# Recognition of an erythromycin esterase family protein by a minibinder

The surface covered by the binder consisted of a short strand, the loop leading into it and neighbouring helices, lined largely with nonpolar side chains. It belonged to an erythromycin esterase family protein from Bacillus glycinifermentans, possibly represented here by a single domain. All structures and binding outcomes below were computed, and none was tested by experiment.

Target sequence: MAKISLIRFLHRELGFNVIAFESELGDCTIGDFFSSEYSAEEFMRGSIGKVWHNRFVLELFRELKESEGLHLTGIDVQQSRRKHFSFFLERYLTGRIRQQYIDSDRLANELLDKNGIFKWRFRKTVEETAKMGKELIEGLEKQTFPSVMLHKVVMQTIENRLNYVKANFQKKLLQIV

Starting binder, 63 residues: MSRPPYLSEEILRAVREAVEEHGDDIRVRVVPAPDDDRLVAAVSLPDEDDGRPLTIIMIRRPR

The binder's third strand paired with target Asn17, Val18 and Ala20, while its first helix lay against target Leu6, Phe9, Leu10 and Leu14. A script chose substitutions in the binder, and each mutant was compared with the parent sequence, meaning the best design up to that point.

1. In this binder, Ile57Gln and Met58Gln greatly reduced predicted binding. Ile57 had packed against target Ala20 and shared a backbone hydrogen bond with it, while Met58 had reached among target Ile7, Leu10, Phe16 and Ile19. The mutant could not be placed reliably on the target. Polar amides probably suited these nonpolar surroundings poorly.

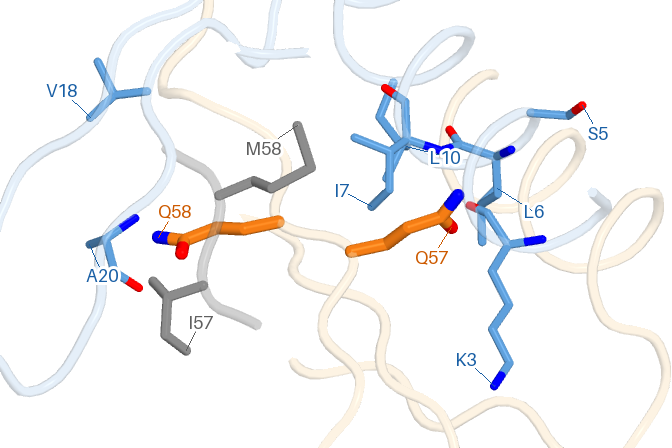
Met58Gln and Ile57Gln laid onto the parent's pose near target Ile7, Leu10, Val18 and Ala20, with old side chains gray, new ones orange and target residues blue. Each close-up shows one of several predicted models, with close polar atoms joined by dashes; a bond that most other predictions lack is treated as absent in the text.

2. With His22Tyr and Leu45Phe, predicted affinity improved, and this mutant became the parent sequence. His22 had touched only target Leu6, whereas tyrosine also covered Ser5 and Phe9. Phe45 retained the leucine's contacts with target Lys3 and Phe56, although the backbone of binder Pro46 lost its hydrogen bond to Lys3. The larger side chains plausibly buried more surface, but their contributions were not separated.

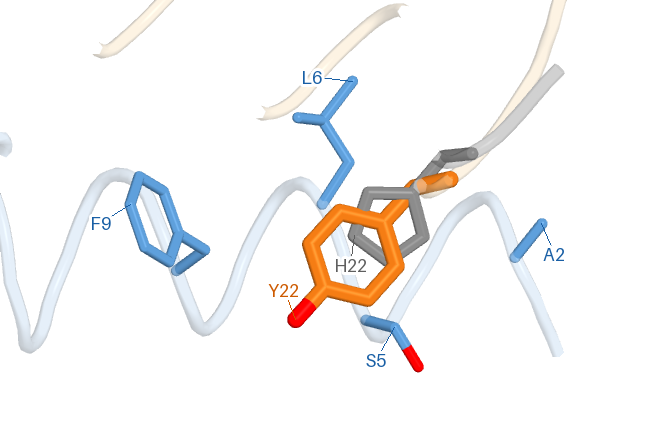
His22Tyr beside target Ala2, Ser5, Leu6 and Phe9.

3. Modelled binding after Tyr22Phe, Phe45Gln, Leu54Gly and Arg61Ile was far worse than that of the parent sequence. No dependable pose emerged. Glycine removed the side chain that had lain on target Trp52 and Phe56, and glutamine replaced a ring that also met Phe56. Stripping nonpolar cover from this patch was a likely cause, though the other substitutions may have contributed.

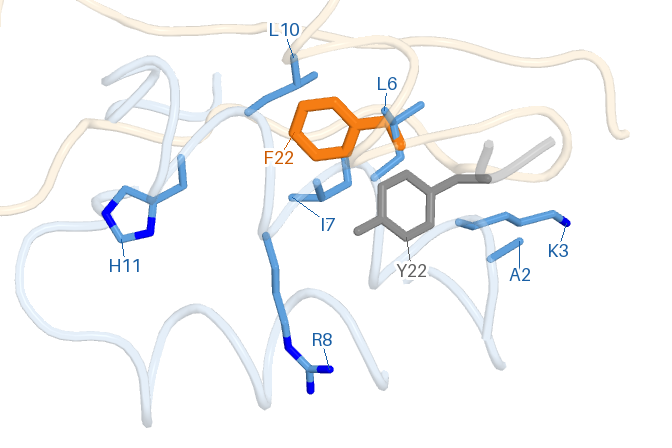
Tyr22Phe laid onto the parent's pose, with target residues including Ala2, Lys3, Leu6 and Leu10.

4. Arg52Met and Ile56Met produced much weaker predicted binding. Binder Arg52 had rested on target Val51, which methionine only grazed. Ile56 had packed against target Phe21, Phe56 and Leu60; its replacement gained Ile7 but lost Phe56. Binder Ile26 also left target Lys3. A flexible chain may have filled the hollow less well than branched isoleucine.

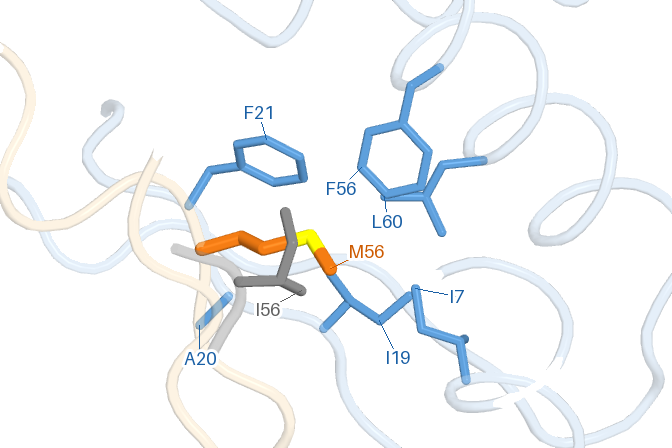
Ile56Met among target Ile7, Phe21, Phe56 and Leu60.

5. The binder bearing Ala18Val, Val40Leu, Val43Phe and Met58Phe was predicted to engage the target far less tightly than the parent sequence. Its position on the target was uncertain. Every substitution added bulk, including at Ala18, which already met target Phe9. Binder residues 43 and 58 both faced target Ile7 and Leu10, so rings at both positions may have overcrowded that space.

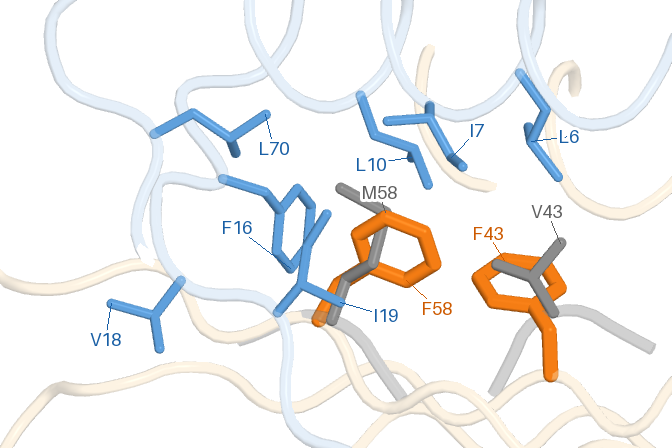
Met58Phe and Val43Phe near target Leu6, Ile7, Leu10, Phe16 and Ile19.

6. Together, Val15Met, Ile26Gln, Met58Val and Ile59Asn sharply reduced computed binding. No credible complex was obtained. Ile26 had packed on target Lys3 and Leu6, and Ile59 on target Val18, and both became polar. Valine also shortened the reach of binder residue 58. Nonpolar packing was probably weakened in several places at once.

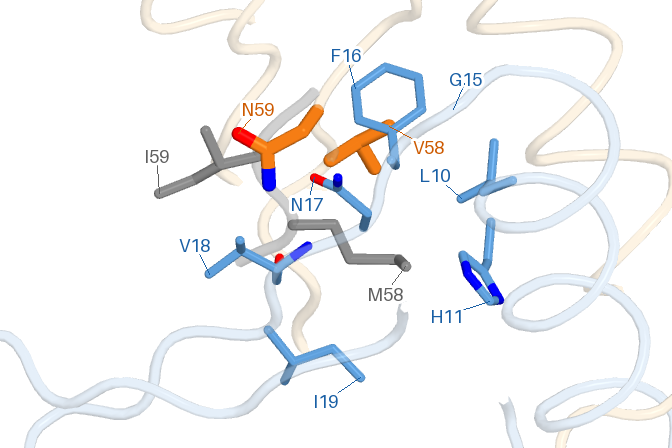
Ile59Asn and Met58Val laid onto the parent's pose near target Phe16, Asn17, Val18 and Ile19.

7. With Tyr22Arg, Leu54Tyr, Met58Val and Arg60Leu, predicted affinity worsened. Val58 touched only target Phe16, giving up Ile7, Leu10 and Ile19. Arg22 formed a hydrogen bond to target Ser5 but lost Phe9, and Leu60 could not maintain the arginine's hydrogen bond to the backbone of target Leu14. Tyr54 kept the leucine's partners. The underfilled pocket around Val58 offered a likely, though unisolated, explanation.

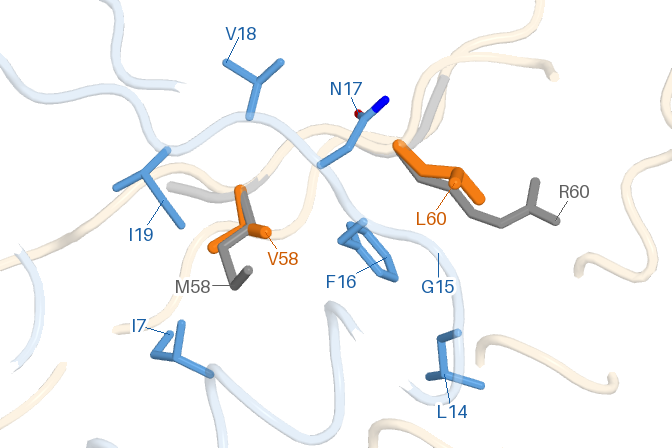
Met58Val and Arg60Leu near target Ile7, Leu14, Gly15, Phe16 and Ile19.

8. Predicted binding after Ala41Glu and Ile59Val fell far below that of the parent sequence. The mutant had no trustworthy pose. Ala41 had sat against target Phe16, where a carboxylate would presumably be costly to bury. Valine could in principle preserve the backbone pairing of residue 59, but offered target Val18 a smaller side chain.

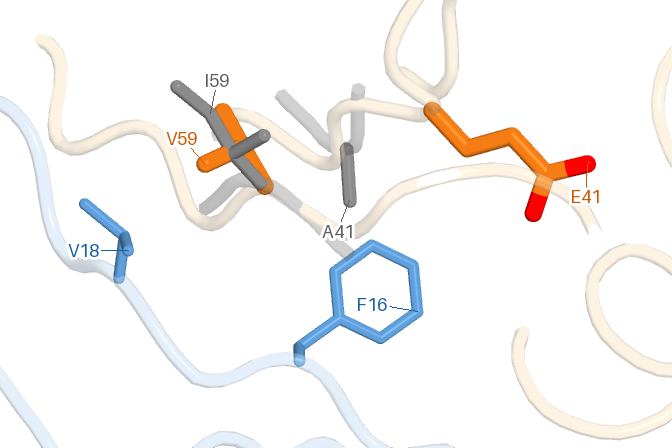
Ile59Val and Ala41Glu with target Phe16 and Val18.

9. Val28Leu, Phe45Gln, Arg52Ile and Ile57Val yielded much weaker modelled binding. The arrangement of the complex remained unresolved. The substitutions altered side chains that had packed on target Ala20, Val51, Lys3 and Phe56. Phe45Gln had also appeared in mutant 3, which suggested, without proving, that a polar group was unwelcome beside target Phe56.

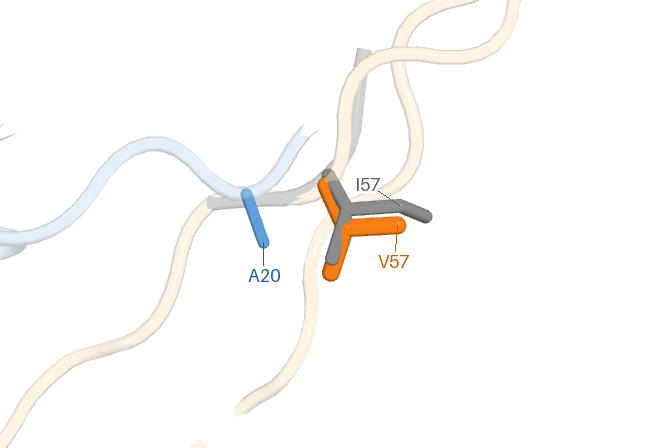
Ile57Val beside target Ala20.

10. The binder carrying Ile26Glu, Val30Ile, Phe45Asp and Thr55Ile was expected to hold the target far less tightly than the parent sequence. It could not be positioned with confidence. Ile26 and Phe45 had both touched target Lys3, yet acidic replacements brought no evident benefit from its positive charge. They probably sacrificed packing against the lysine's hydrocarbon stem and against target Leu6 and Phe56. The other two positions had made only marginal contact.

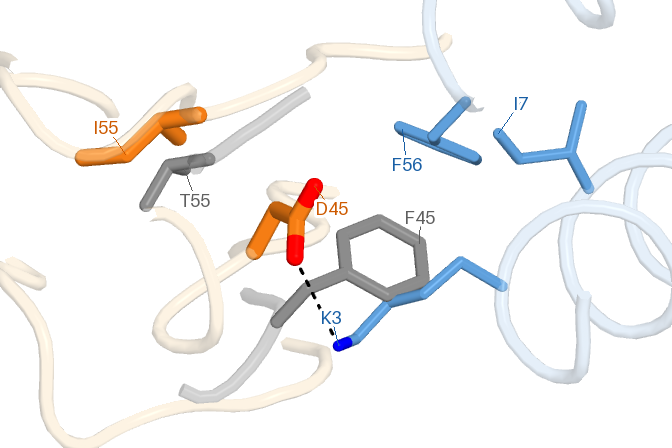
Phe45Asp and Thr55Ile with target Lys3, Ile7 and Phe56.

11. In this binder, Leu39Val and Leu54Phe reduced predicted binding. Val39 still met target Phe16, and Phe54 still met target Trp52 and Phe56. Elsewhere, binder Ile11 gained target Phe16 and binder Arg61 gained a backbone hydrogen bond to target Asn17, but binder Ile26 withdrew from target Lys3 and Leu6. A small shift of the whole binder may have been responsible.

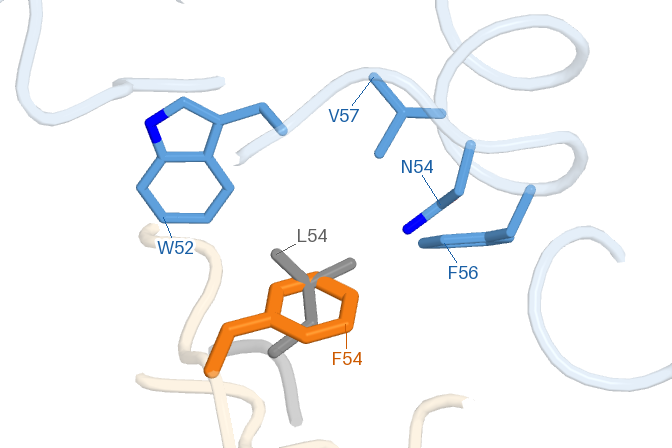
Leu54Phe near target Trp52, Asn54, Phe56 and Val57.

12. With Ile11Val and Leu39Thr, computed affinity worsened. Binder residue 11 still only brushed target Leu14, and residue 39 still packed on target Phe16, so the contacts did not explain the decline. As in mutant 11, a shorter side chain at position 39 may have covered the ring less fully.

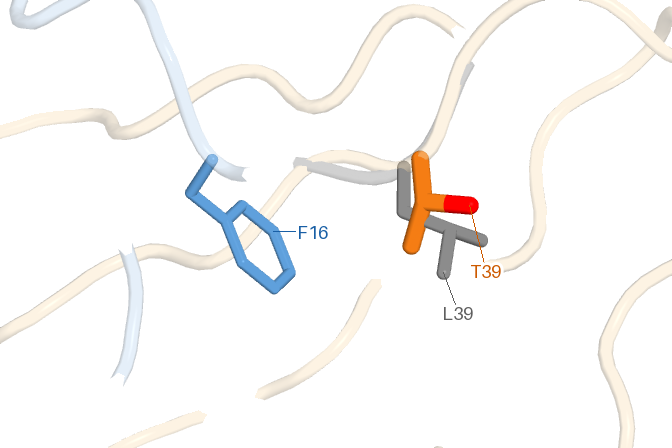
Leu39Thr beside target Phe16.

13. Modelled binding after Ala14Arg, Pro34Asp, Leu54Met and Arg60Leu was better than that of the parent sequence, which this mutant replaced. Arg14 kept the contact with target Leu14 and added a salt bridge to target Glu13. Met54 stayed on target Trp52 and exchanged Phe56 for Asn54. Leu60 packed on target Gly15 and Phe16 without the arginine's hydrogen bond, and Asp34 made no steady contact. New polar links joined binder Asp47 to target Asn54, binder Glu48 to target Arg55, and the backbone of binder Arg61 to target Asn17. These additions at the rim plausibly helped, but no single substitution could be credited; Arg60Leu had also occurred in the less favorable mutant 7.

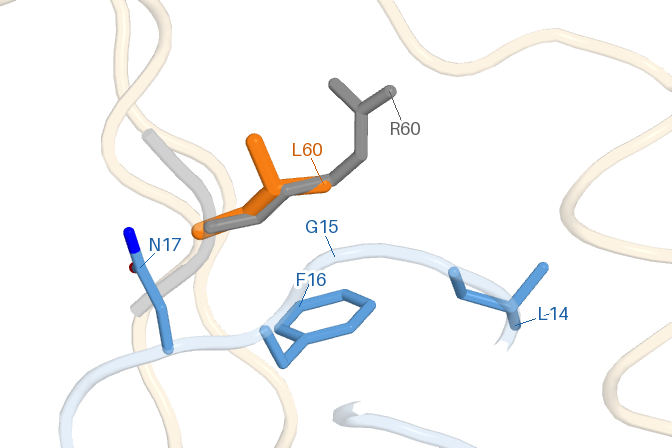
Arg60Leu near target Leu14, Gly15, Phe16 and Asn17.

14. Val31Arg and Arg61Tyr produced tighter predicted binding, and both were carried into the new parent sequence. Binder residue 31 had no steady target contact before or after. Tyr61 preserved the backbone hydrogen bond to target Asn17 and packed against target Val18, a contact that binder Ile59 lost. The ring may have covered Val18 more effectively, although an indirect effect of Arg31 remained possible.

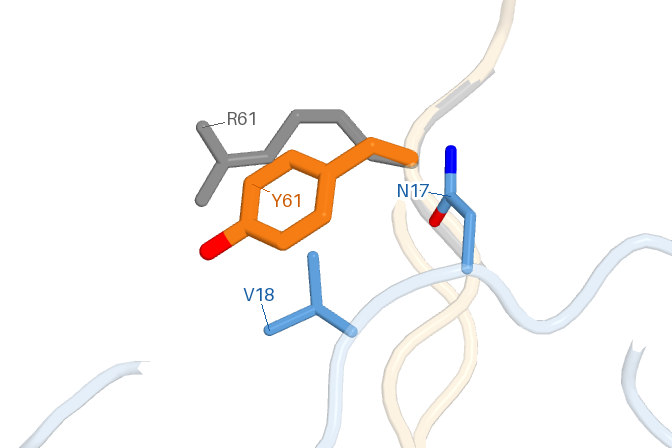
Arg61Tyr beside target Asn17 and Val18.

15. The binder bearing Val15Ser and Tyr22Leu was predicted to engage the target less tightly than the parent sequence. Ser15, like the valine, lay only loosely against target Leu10 and Leu14. Leu22 retained target Leu6 but lost Ser5 and Phe9, and binder Ile26 lost target Lys3 and Leu6. Leucine appeared too small to span this helix face as tyrosine had.

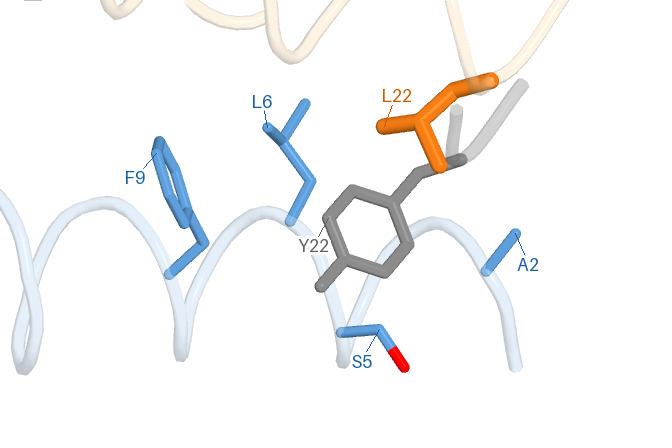
Tyr22Leu beside target Ala2, Ser5, Leu6 and Phe9.

16. In combination, Arg16Gln, Tyr22Phe, Glu48Asp and Met58Leu reduced modelled binding. Phe22 and Leu58 kept their predecessors' partners, and binder residue 16 made no steady contact. In this parent, Glu48 had formed a salt bridge with target Lys3, which the shorter aspartate failed to make. Binder Asp47 also lost its hydrogen bond to target Asn54. These polar losses may have outweighed new packing by binder Met54 and Ile59.

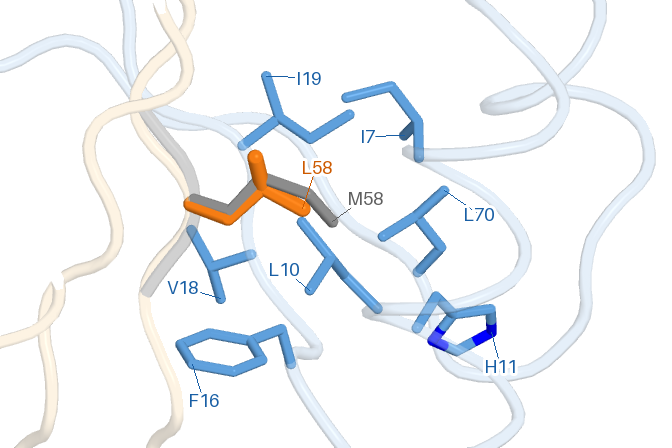
Met58Leu among target Ile7, Leu10, Phe16 and Ile19.

17. With Tyr22Leu, Ala41Val, Ile56Leu and Ile59Met, predicted affinity worsened greatly. Leu22 again reached only target Leu6, binder Ile26 again lost target Lys3 and Leu6, and binder Asp49 lost a salt bridge to target Arg55. Val41 and Leu56 kept their partners, while Met59 added packing on target Val18. The contacts did not fully explain the size of the decline, though altered shapes in the core may have disturbed the fit.

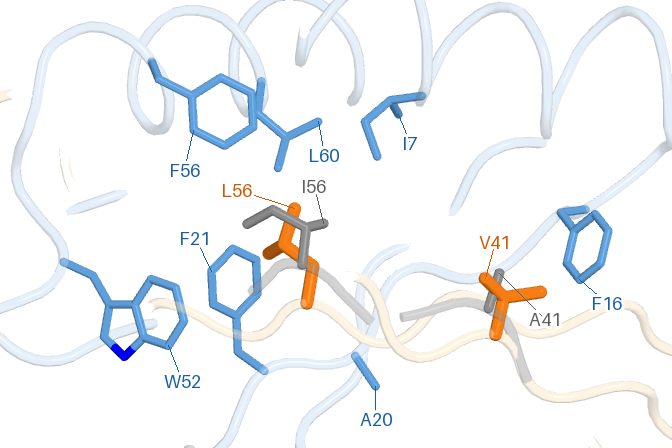
Ile56Leu and Ala41Val near target Ile7, Phe16, Phe21, Phe56 and Leu60.

Mutant 14 was the best design overall, with a confidently modelled interface and far better predicted binding than the starting binder. It carried Ala14Arg, His22Tyr, Val31Arg, Pro34Asp, Leu45Phe, Leu54Met, Arg60Leu and Arg61Tyr.

Final binder sequence: MSRPPYLSEEILRRVREAVEEYGDDIRVRVRPADDDDRLVAAVSFPDEDDGRPMTIIMILYPR

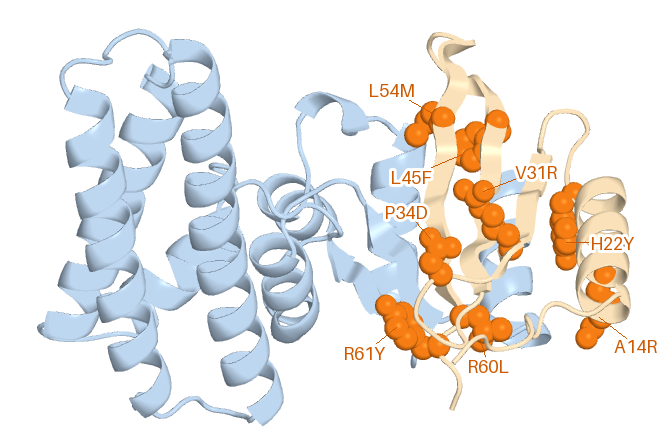
The final complex, with the target pale blue, the binder pale orange and side chains that differ from the start shown as orange spheres.

The predictions favored a binder strand paired through residues 57 and 59 with target Asn17, Val18 and Ala20, and anchored by nonpolar side chains. Binder Ile56 occupied the hollow formed by target Ile7, Phe21, Phe56 and Leu60, while the long Met58 reached target Ile7, Leu10, Phe16 and Ile19. Leu39, Ala41 and Leu60 of the binder surrounded target Phe16, and its Ile26 and Met54 covered target Leu6 and Trp52, respectively.

Toward the edges, the favored designs placed binder Tyr22 across target Ser5, Leu6 and Phe9, Phe45 against target Lys3 and Phe56, and Tyr61 on target Val18. Charge was accommodated at the rim, where binder Arg14, Glu48 and Asp49 paired with target Glu13, Lys3 and Arg55, respectively. Because substitutions were always tested in groups, individual preferences remained inferences. On that footing, the predictions argued against polar or charged side chains at binder positions 26, 41, 45 and 57 to 59, shorter ones at 22, 39, 48 and 58, and bulky rings at 43, 54 and 58.